Antibody variants against KhpA from Marinococcus

The binder covered a largely acidic surface near the start of the target chain, made up of short helical stretches, the loops beside them and a piece of strand. The target was the RNA-binding protein KhpA from Marinococcus, possibly a single domain of it, and the binder was an antibody Fv. All structures and outcomes here are unverified predictions from a structural model, not measurements.

Target sequence: MKSFAYIILERIVDYPDDINMTESEENGRLLIEVRVHPEDAGKVIGRQGKTIQAVRTLLQAKASAEGKNVRLTLLNDQK

Starting binder: VH: QVQLQQPGSELVRPGASVKLSCKASGYTVNNYATHWVKQRPGQGLEWIGNIRAFIDSTNYNEKFKRKATLTVDTSSNTAYMELSSLTSEDSAVYFCTVLSRGYWGQGTSVTVSS VL: DVVMTQTPLSLPVSLGDQASISCRSSQSLLNDNGVTLLHWYLQKPGQSPKLLIYKVSKRFSGVPDRFSGSGSGTDFTLKISRVEAEDLGVYFCSQDQQRPITFGGGTKLEIK

A model of the two together, with the target as the first chain:
Amino acid sequence: MKSFAYIILERIVDYPDDINMTESEENGRLLIEVRVHPEDAGKVIGRQGKTIQAVRTLLQAKASAEGKNVRLTLLNDQK
Amino acid sequence: QVQLQQPGSELVRPGASVKLSCKASGYTVNNYATHWVKQRPGQGLEWIGNIRAFIDSTNYNEKFKRKATLTVDTSSNTAYMELSSLTSEDSAVYFCTVLSRGYWGQGTSVTVSS
Amino acid sequence: DVVMTQTPLSLPVSLGDQASISCRSSQSLLNDNGVTLLHWYLQKPGQSPKLLIYKVSKRFSGVPDRFSGSGSGTDFTLKISRVEAEDLGVYFCSQDQQRPITFGGGTKLEIK
């Protein structure tokens, strides 16, 4: 699931080399936590959160096809 | 404050190998790609490659693919570059850098001498 | 590989002059989202390169506003409106749009 998220984010950001992700699993729920370059955070979120919601929707579709749930969180605490 | 600490110089013999260190402080080495750059006098700057320790990904300039090996030790927060089969053409200053953030080490001057 | 060509190789100036350095890429650096990863560095003798300008025209933190970058596609320019002694050294452009990352050959800014 992490690799699929990376492919999507790579097309959005300016600094793909600075995409950082963790993936963990809790009772069939996948948690993907993402950090990107500080200048890319706004691009990942998008206007009114539309971009990050589209990414979440794609991840949820893939996870559902595998019988799992997924949650994506953007952890950019450096602004 | 961010620092990338590199040893100042290495003197090595032709045919040997050397492992150059780049100790990061002020950030976690997994957070950003570490790049390596070669500078010979009069030759400008050449990108050797990078390592993204978080996803275990290395990317090499084809020119250096058989010369350099990039690794990271996350427990010591240190990036490494090993240069093998050294020749006089490998005598240069080697920088580690986080290009996207403008962080640069001060460089290690490698001299290959018989 | 994207070849980055800088001109001039040497640029003698007097303090207070305007300086202009050209960087030309062998391929367009424009991507689908209109972003160009073209950067400028200054390297003083015995030091590492220091980032001055990123993404063509954005000044890096702490860089004086006498430095400006412009250009698009294949042609890029760094300007220094009033050269000071601390500006002397070798300037490099670089591109991070395509792998391998490549650098211009450098322009030495020096006092005439």

Binder residues carry H: for the heavy chain or L: for the light chain, and target residues have no prefix. Numbering is sequential along each chain. Each variant was made from, and compared with, the parent sequence, meaning the best design up to that point.

The predicted effect of L to M at position L:37, in CDR-L1, was a large improvement in binding. The leucine had only grazed D14, whereas methionine packed against both D14 and Y15. Its longer, flexible side chain probably reached a surface that the branched leucine could not. Elsewhere, L:N31 gained a hydrogen bond to D14, H:N31 engaged R35, and L:D96 no longer sat near the like-charged D17. This variant became the parent sequence.

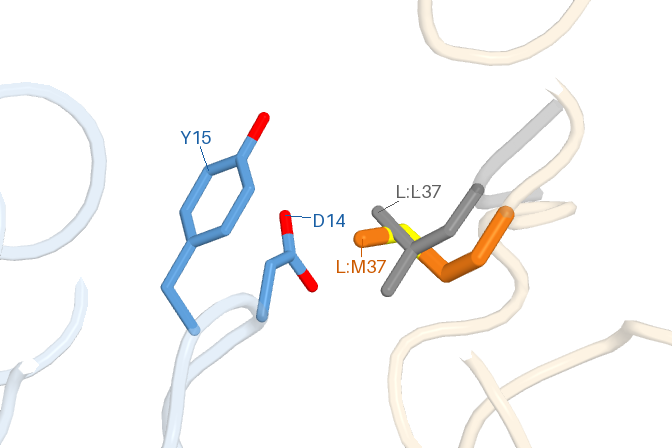
L to M at position L:37 beside D14 and Y15, with the old side chain gray, the new one orange and target residues blue. The close-ups each come from a single predicted structure, whose polar contacts are dashed; some don't hold up in repeat predictions, and the text doesn't count them.

Against the parent sequence, the variant with Q to V at position L:97 tied on predicted affinity. Neither side chain at this CDR-L3 position made steady contact with the target, and the loss of packing between H:Y32 and P38 had no evident cost. The swap was not kept.

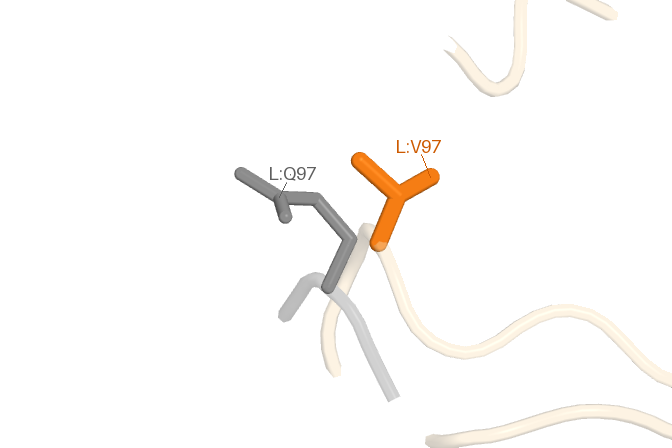
Q to V at position L:97, with no target residue close enough to draw.

The outcome of F to V at position H:54, D to R at L:32 and R to L at L:99 was no real change in predicted binding. In CDR-H2, valine kept the phenylalanine's packing on N20 and M21, traded T22 for Y6, and made a backbone hydrogen bond to K2. L:R32 bonded to the backbone of R11 but replaced a salt bridge with a pairing of like charges, and L:L99 gave up a salt bridge to D17. Gains and losses may have cancelled, and the parent sequence stayed.

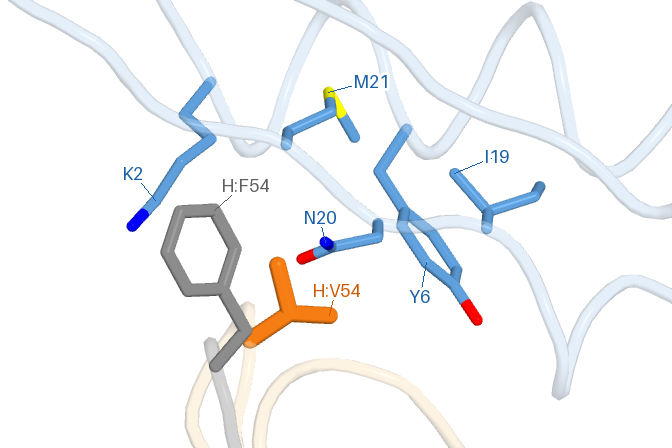
F to V at position H:54 near K2, Y6, I19, N20 and M21, with the old binder laid onto the new pose.

The modelled effect of M to R at position L:37 was a large reduction in binding. The methionine had rested on D14 and Y15, but with arginine the complex could not be placed reliably. Although an aspartate lay nearby, the site probably suited a nonpolar side chain better than a bulky charged group that is costly to bury. Methionine was retained.

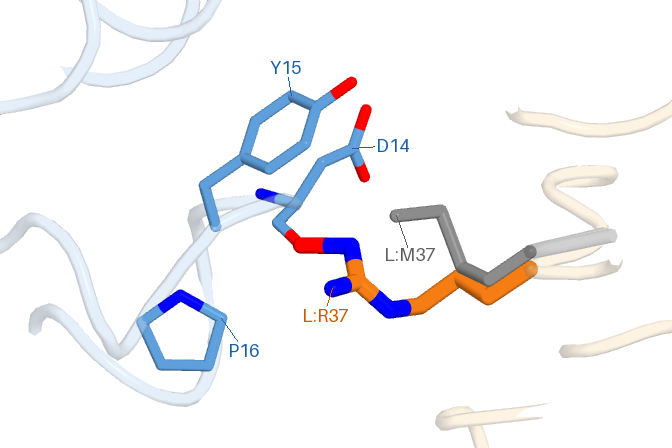
M to R at position L:37 beside D14, Y15 and P16.

Against the parent sequence, the variant with N to T at position H:30, A to G at H:33 and F to V at H:54 won on predicted affinity. H:T30 lost a backbone hydrogen bond to N20, while H:N31 gained a bond to that residue. Where alanine had packed on D17 and bonded to D18, H:G33 bonded to D17 backbone to backbone. H:V54 again reached K2, Y6 and M21. H:H35 also bonded to D17, and H:R52 gained a salt bridge to E10. Smaller side chains may have let the heavy chain settle closer, though no single swap could be credited. All three were carried forward.

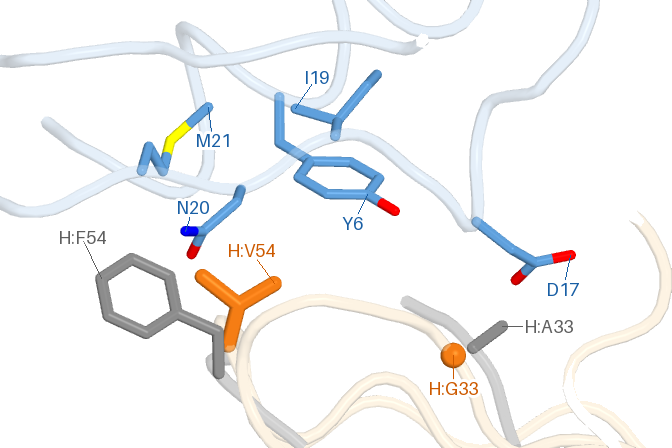
F to V at position H:54 and A to G at H:33 near Y6, D17, I19, N20 and M21, with the old binder laid onto the new pose.

The outcome of T to L at position H:30, N to L at L:33 and Y to W at L:54 was a large loss of predicted binding. No reliable pose emerged. H:T30 had hardly met N20, but L:N33 had bonded to D14 and the backbone of I12 while packing on K43, and the framework residue L:Y54 had bonded to E39. Leucine cannot replace an amide's hydrogen bonds and tryptophan lacks the tyrosine hydroxyl, so either light-chain swap could have contributed. None was kept.

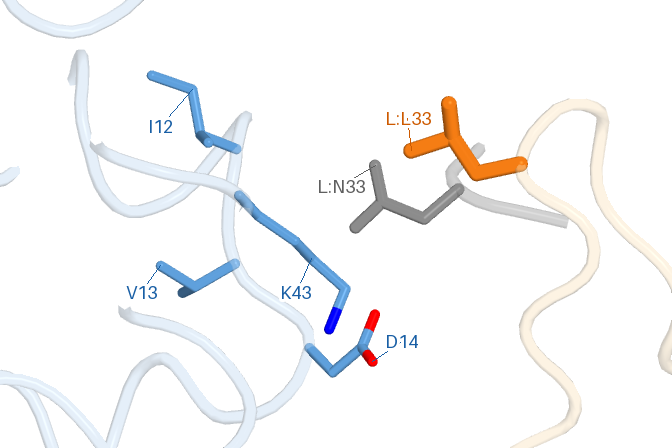
N to L at position L:33 near I12, V13, D14 and K43, with the variant laid onto the earlier pose.

The computed effect of G to A at position H:33, V to T at L:35 and D to T at L:96 was a large reduction in binding. H:A33 kept the backbone bond to D17 and added packing, L:T35 added a hydrogen bond to the valine's packing on D14, and L:96 made no steady contact in either form. However, D17 lost its hydrogen bond from H:N50 and its salt bridge with H:R52. That disturbance may have mattered, but the contacts did not fully explain so large a drop. The parent sequence stood.

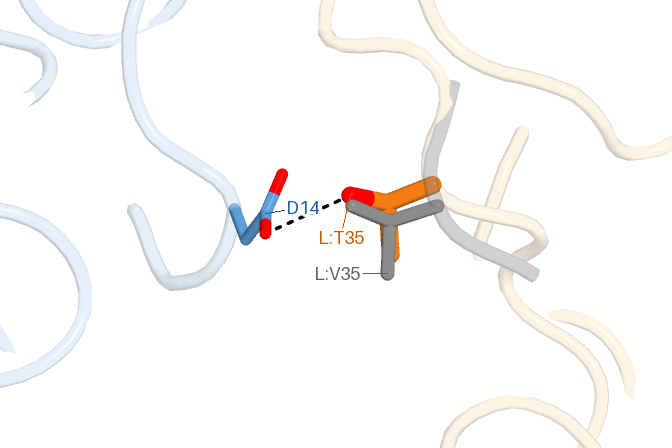
V to T at position L:35 beside D14.

Against the parent sequence, the variant with N to D at position H:31, G to S at H:102 and D to N at L:32 won on predicted affinity. H:D31 bonded to N20 as the asparagine had, H:102 in CDR-H3 stayed out of steady contact, and L:N32 only brushed R11, giving up a salt bridge. These contacts did not explain the gain. All three swaps entered the parent sequence.

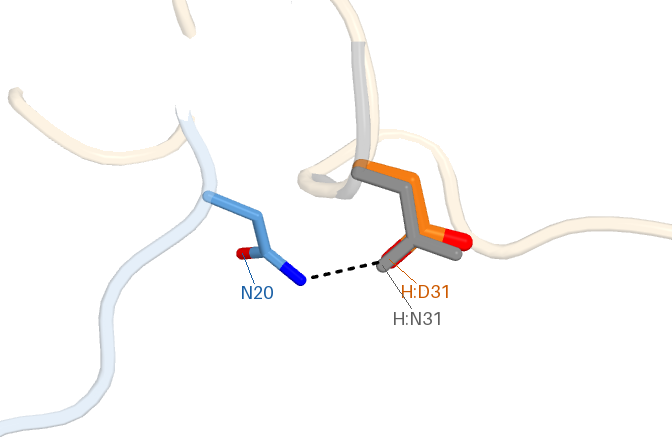
N to D at position H:31 beside N20.

The outcome of L to V at position L:30 was no real change in predicted binding. Neither hydrophobic side chain at this CDR-L1 position held a contact with the target, so shortening it probably altered little. Leucine stayed.

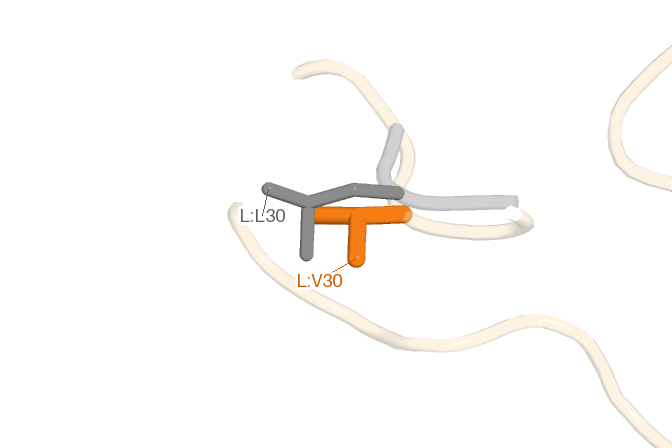
L to V at position L:30, with no target residue close enough to draw.

The predicted effect of R to G at position H:52 was a large reduction in binding. This CDR-H2 arginine had formed salt bridges with E10 and D17, and had both packed on and hydrogen-bonded to Y6. Glycine did none of this, and bonds from H:D31 to N20, H:H35 to D17 and L:K58 to E39 also disappeared. A long, positive side chain appeared well suited to joining the two acidic residues, and arginine was retained.

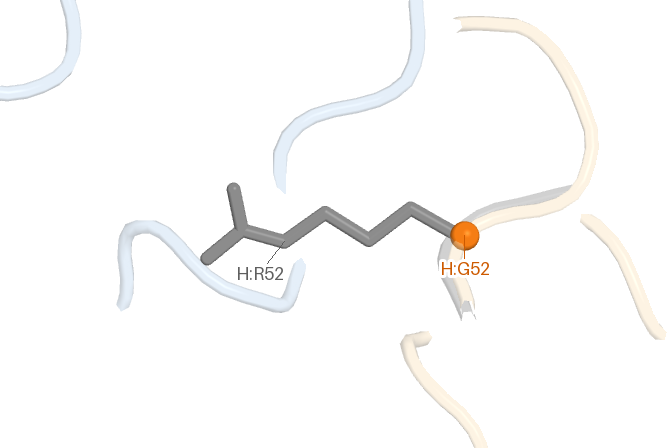
R to G at position H:52, with the old binder laid onto the new pose and no target residue close enough to draw.

Against the parent sequence, the variant with R to W at position H:52, K to T at L:55 and R to F at L:99 lost heavily on predicted affinity. The model found no dependable pose. Besides the contacts of H:R52, the parent had salt bridges from L:K55 in CDR-L2 to D14 and E39, and from L:R99 to D17. Removing three positive charges from an acidic interface was the likely cause, though their shares could not be separated. The swaps were dropped.

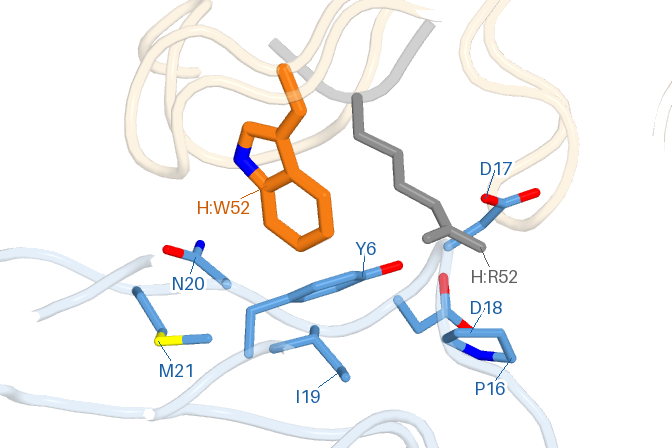
R to W at position H:52 near Y6 and the stretch from P16 to M21.

The outcome of R to L at position L:99, on its own, was no real change in predicted binding. Leucine made no steady contact in place of the salt bridge to D17. H:N50 also lost its bond to D17, while H:H35 gained packing on D17 and H:R52 on P16. This CDR-L3 salt bridge seemed dispensable, perhaps because D17 had other partners. The parent sequence kept its arginine.

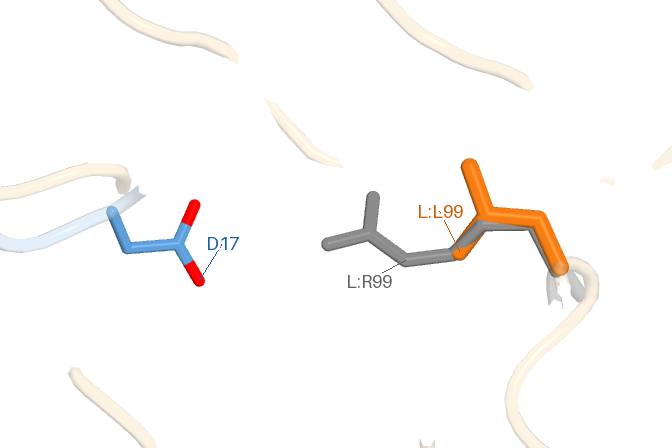
R to L at position L:99 beside D17.

The modelled effect of T to A at position H:58 on binding was neutral. This CDR-H2 position had no steady contact with the target before or after, so the threonine hydroxyl apparently added little. The swap was not adopted.

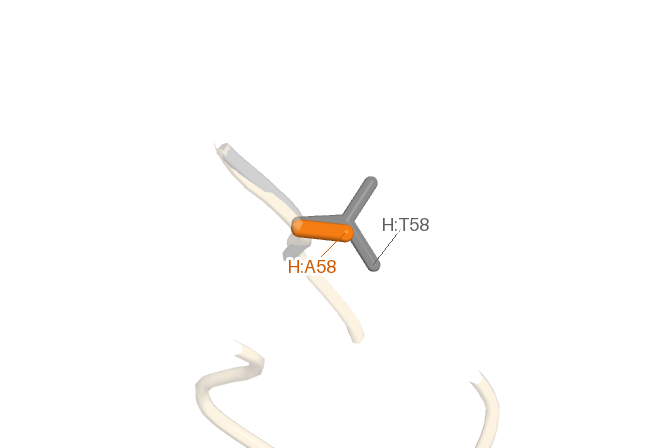
T to A at position H:58, with no target residue close enough to draw.

Against the parent sequence, the variant with Y to Q at position H:32, G to L at H:33 and I to N at H:55 lost on predicted affinity. H:Q32 gave up the tyrosine's packing on D18 and only skimmed N20 and R35, while H:N55 lost the isoleucine's packing on K2 and Y6. H:L33 packed on D17 and D18 but lacked the backbone bond. The pose shifted, and although H:D31 found R35, both H:H35 and H:N50 let go of D17. Crowding at H:33 and lost packing were both plausible causes. The parent sequence was unchanged.

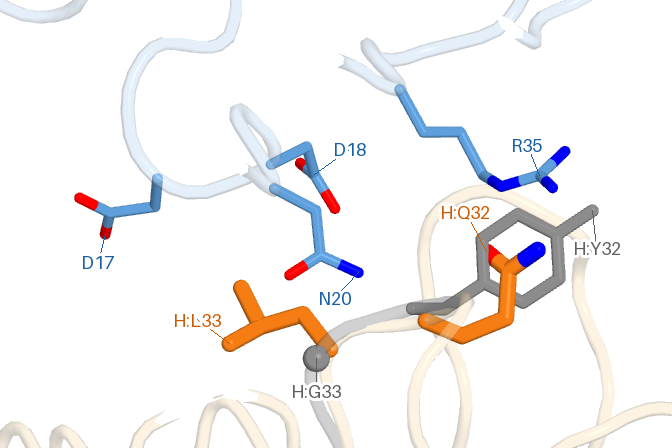
G to L at position H:33 and Y to Q at H:32 near D17, D18, N20 and R35, with the old binder laid onto the new pose.

The outcome of R to Y at position H:101 was a loss of predicted binding. The CDR-H3 arginine had formed a salt bridge with D18, whereas tyrosine packed on D18 and H37. Ring packing apparently could not make up for charge pairing here, and arginine stayed.

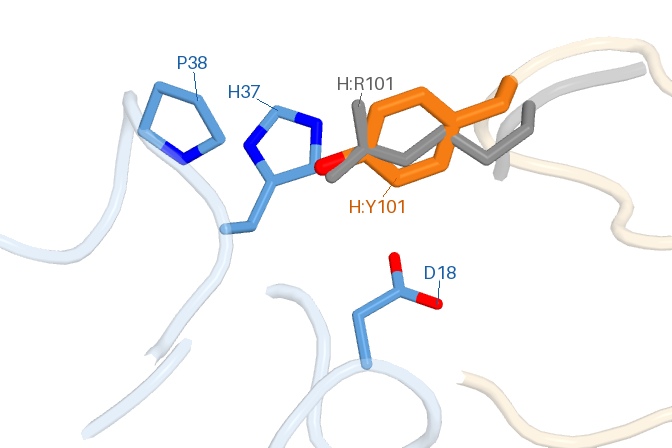
R to Y at position H:101 beside D18, H37 and P38.

The computed effect of D to N at position H:31, V to F at H:54 and N to D at L:32 was a reduction in binding. All three restored starting residues. H:N31 lost the hydrogen bond to N20, and H:F54 packed on Y6, I19, N20 and M21 but lost the backbone bond to K2. L:D32 regained its salt bridge with R11, which did not rescue the variant. The lost hydrogen bonds may have outweighed the extra packing. None of the swaps was kept.

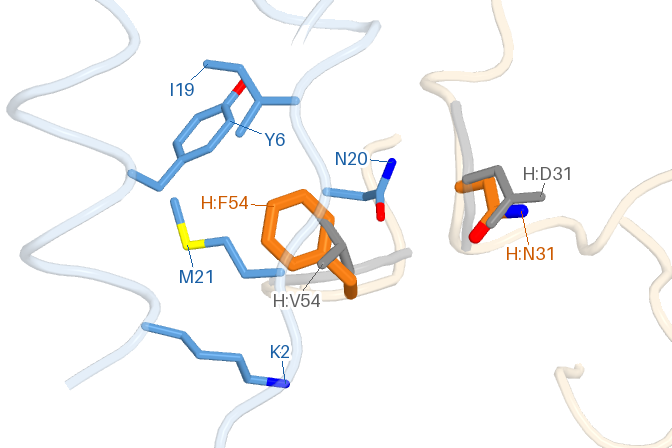
V to F at position H:54 and D to N at H:31 near K2, Y6, I19, N20 and M21.

Against the parent sequence, the variant with Y to R at position H:32, N to D at L:31 and N to S at L:33 lost heavily on predicted affinity. H:R32 added a salt bridge to its packing on D18. Both light-chain asparagines had bonded to D14, but their replacements met R11 instead, L:D31 through a salt bridge and L:S33 through packing. The pose shifted, and H:V54 came off Y6 and M21. The new charge pairs probably could not offset losing the hold on D14, and the parent sequence remained.

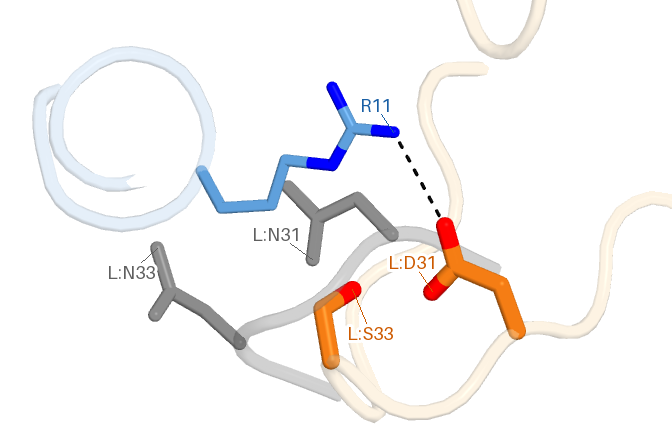
N to S at position L:33 and N to D at L:31 beside R11, with the old binder laid onto the new pose.

The best design overall differed from the start by H:T30, H:D31, H:G33, H:V54, H:S102, L:N32 and L:M37. It was predicted to bind far better than the starting binder, with a confidently modelled interface.

Final binder: VH: QVQLQQPGSELVRPGASVKLSCKASGYTVTDYGTHWVKQRPGQGLEWIGNIRAVIDSTNYNEKFKRKATLTVDTSSNTAYMELSSLTSEDSAVYFCTVLSRSYWGQGTSVTVSS VL: DVVMTQTPLSLPVSLGDQASISCRSSQSLLNNNGVTMLHWYLQKPGQSPKLLIYKVSKRFSGVPDRFSGSGSGTDFTLKISRVEAEDLGVYFCSQDQQRPITFGGGTKLEIK

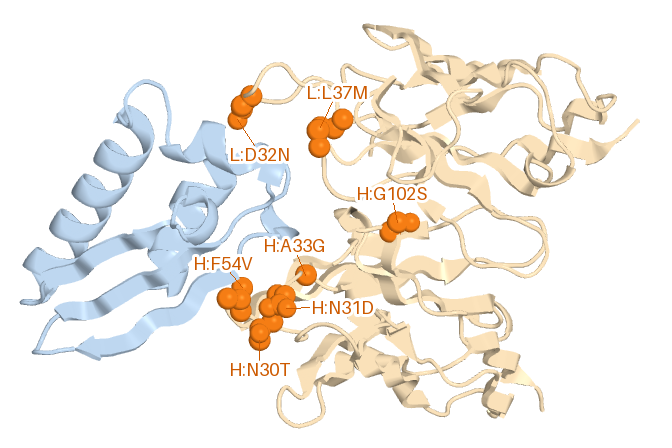
The whole final complex, with the target pale blue, the binder pale orange and side chains that differ from the start as orange spheres.

The predictions favored meeting this target's acidic residues with positive charges and hydrogen-bond donors. The clearest cases were H:R52, facing E10, D17 and Y6, and H:R101, facing D18. Methionine at L:37, beside D14 and Y15, gave the one large gain from a single swap, although it was not among the steady contacts in the final model. With less certainty, since the evidence came from combined swaps, the predictions also favored asparagines at L:31 and L:33 for D14, L:K55 and L:Y54 for E39, and aspartate at H:31 for N20. The same held for glycine at H:33, alongside the D17 partners H:H35 and H:N50, for tyrosine at H:32 on D18, and for aliphatic residues at H:54 and H:55 against K2, Y6 and M21.

The predictions argued against arginine at L:37, removing the charge at H:52 or H:101, and combinations that shifted the pose or loosened the hold on D14 and D17. Salt bridges were not equally valuable, since the one from L:R99 could be lost at little predicted cost and variants that gained one to R11 still fared worse. The swaps tried at L:30, L:97 and H:58, away from steady contact, made little predicted difference.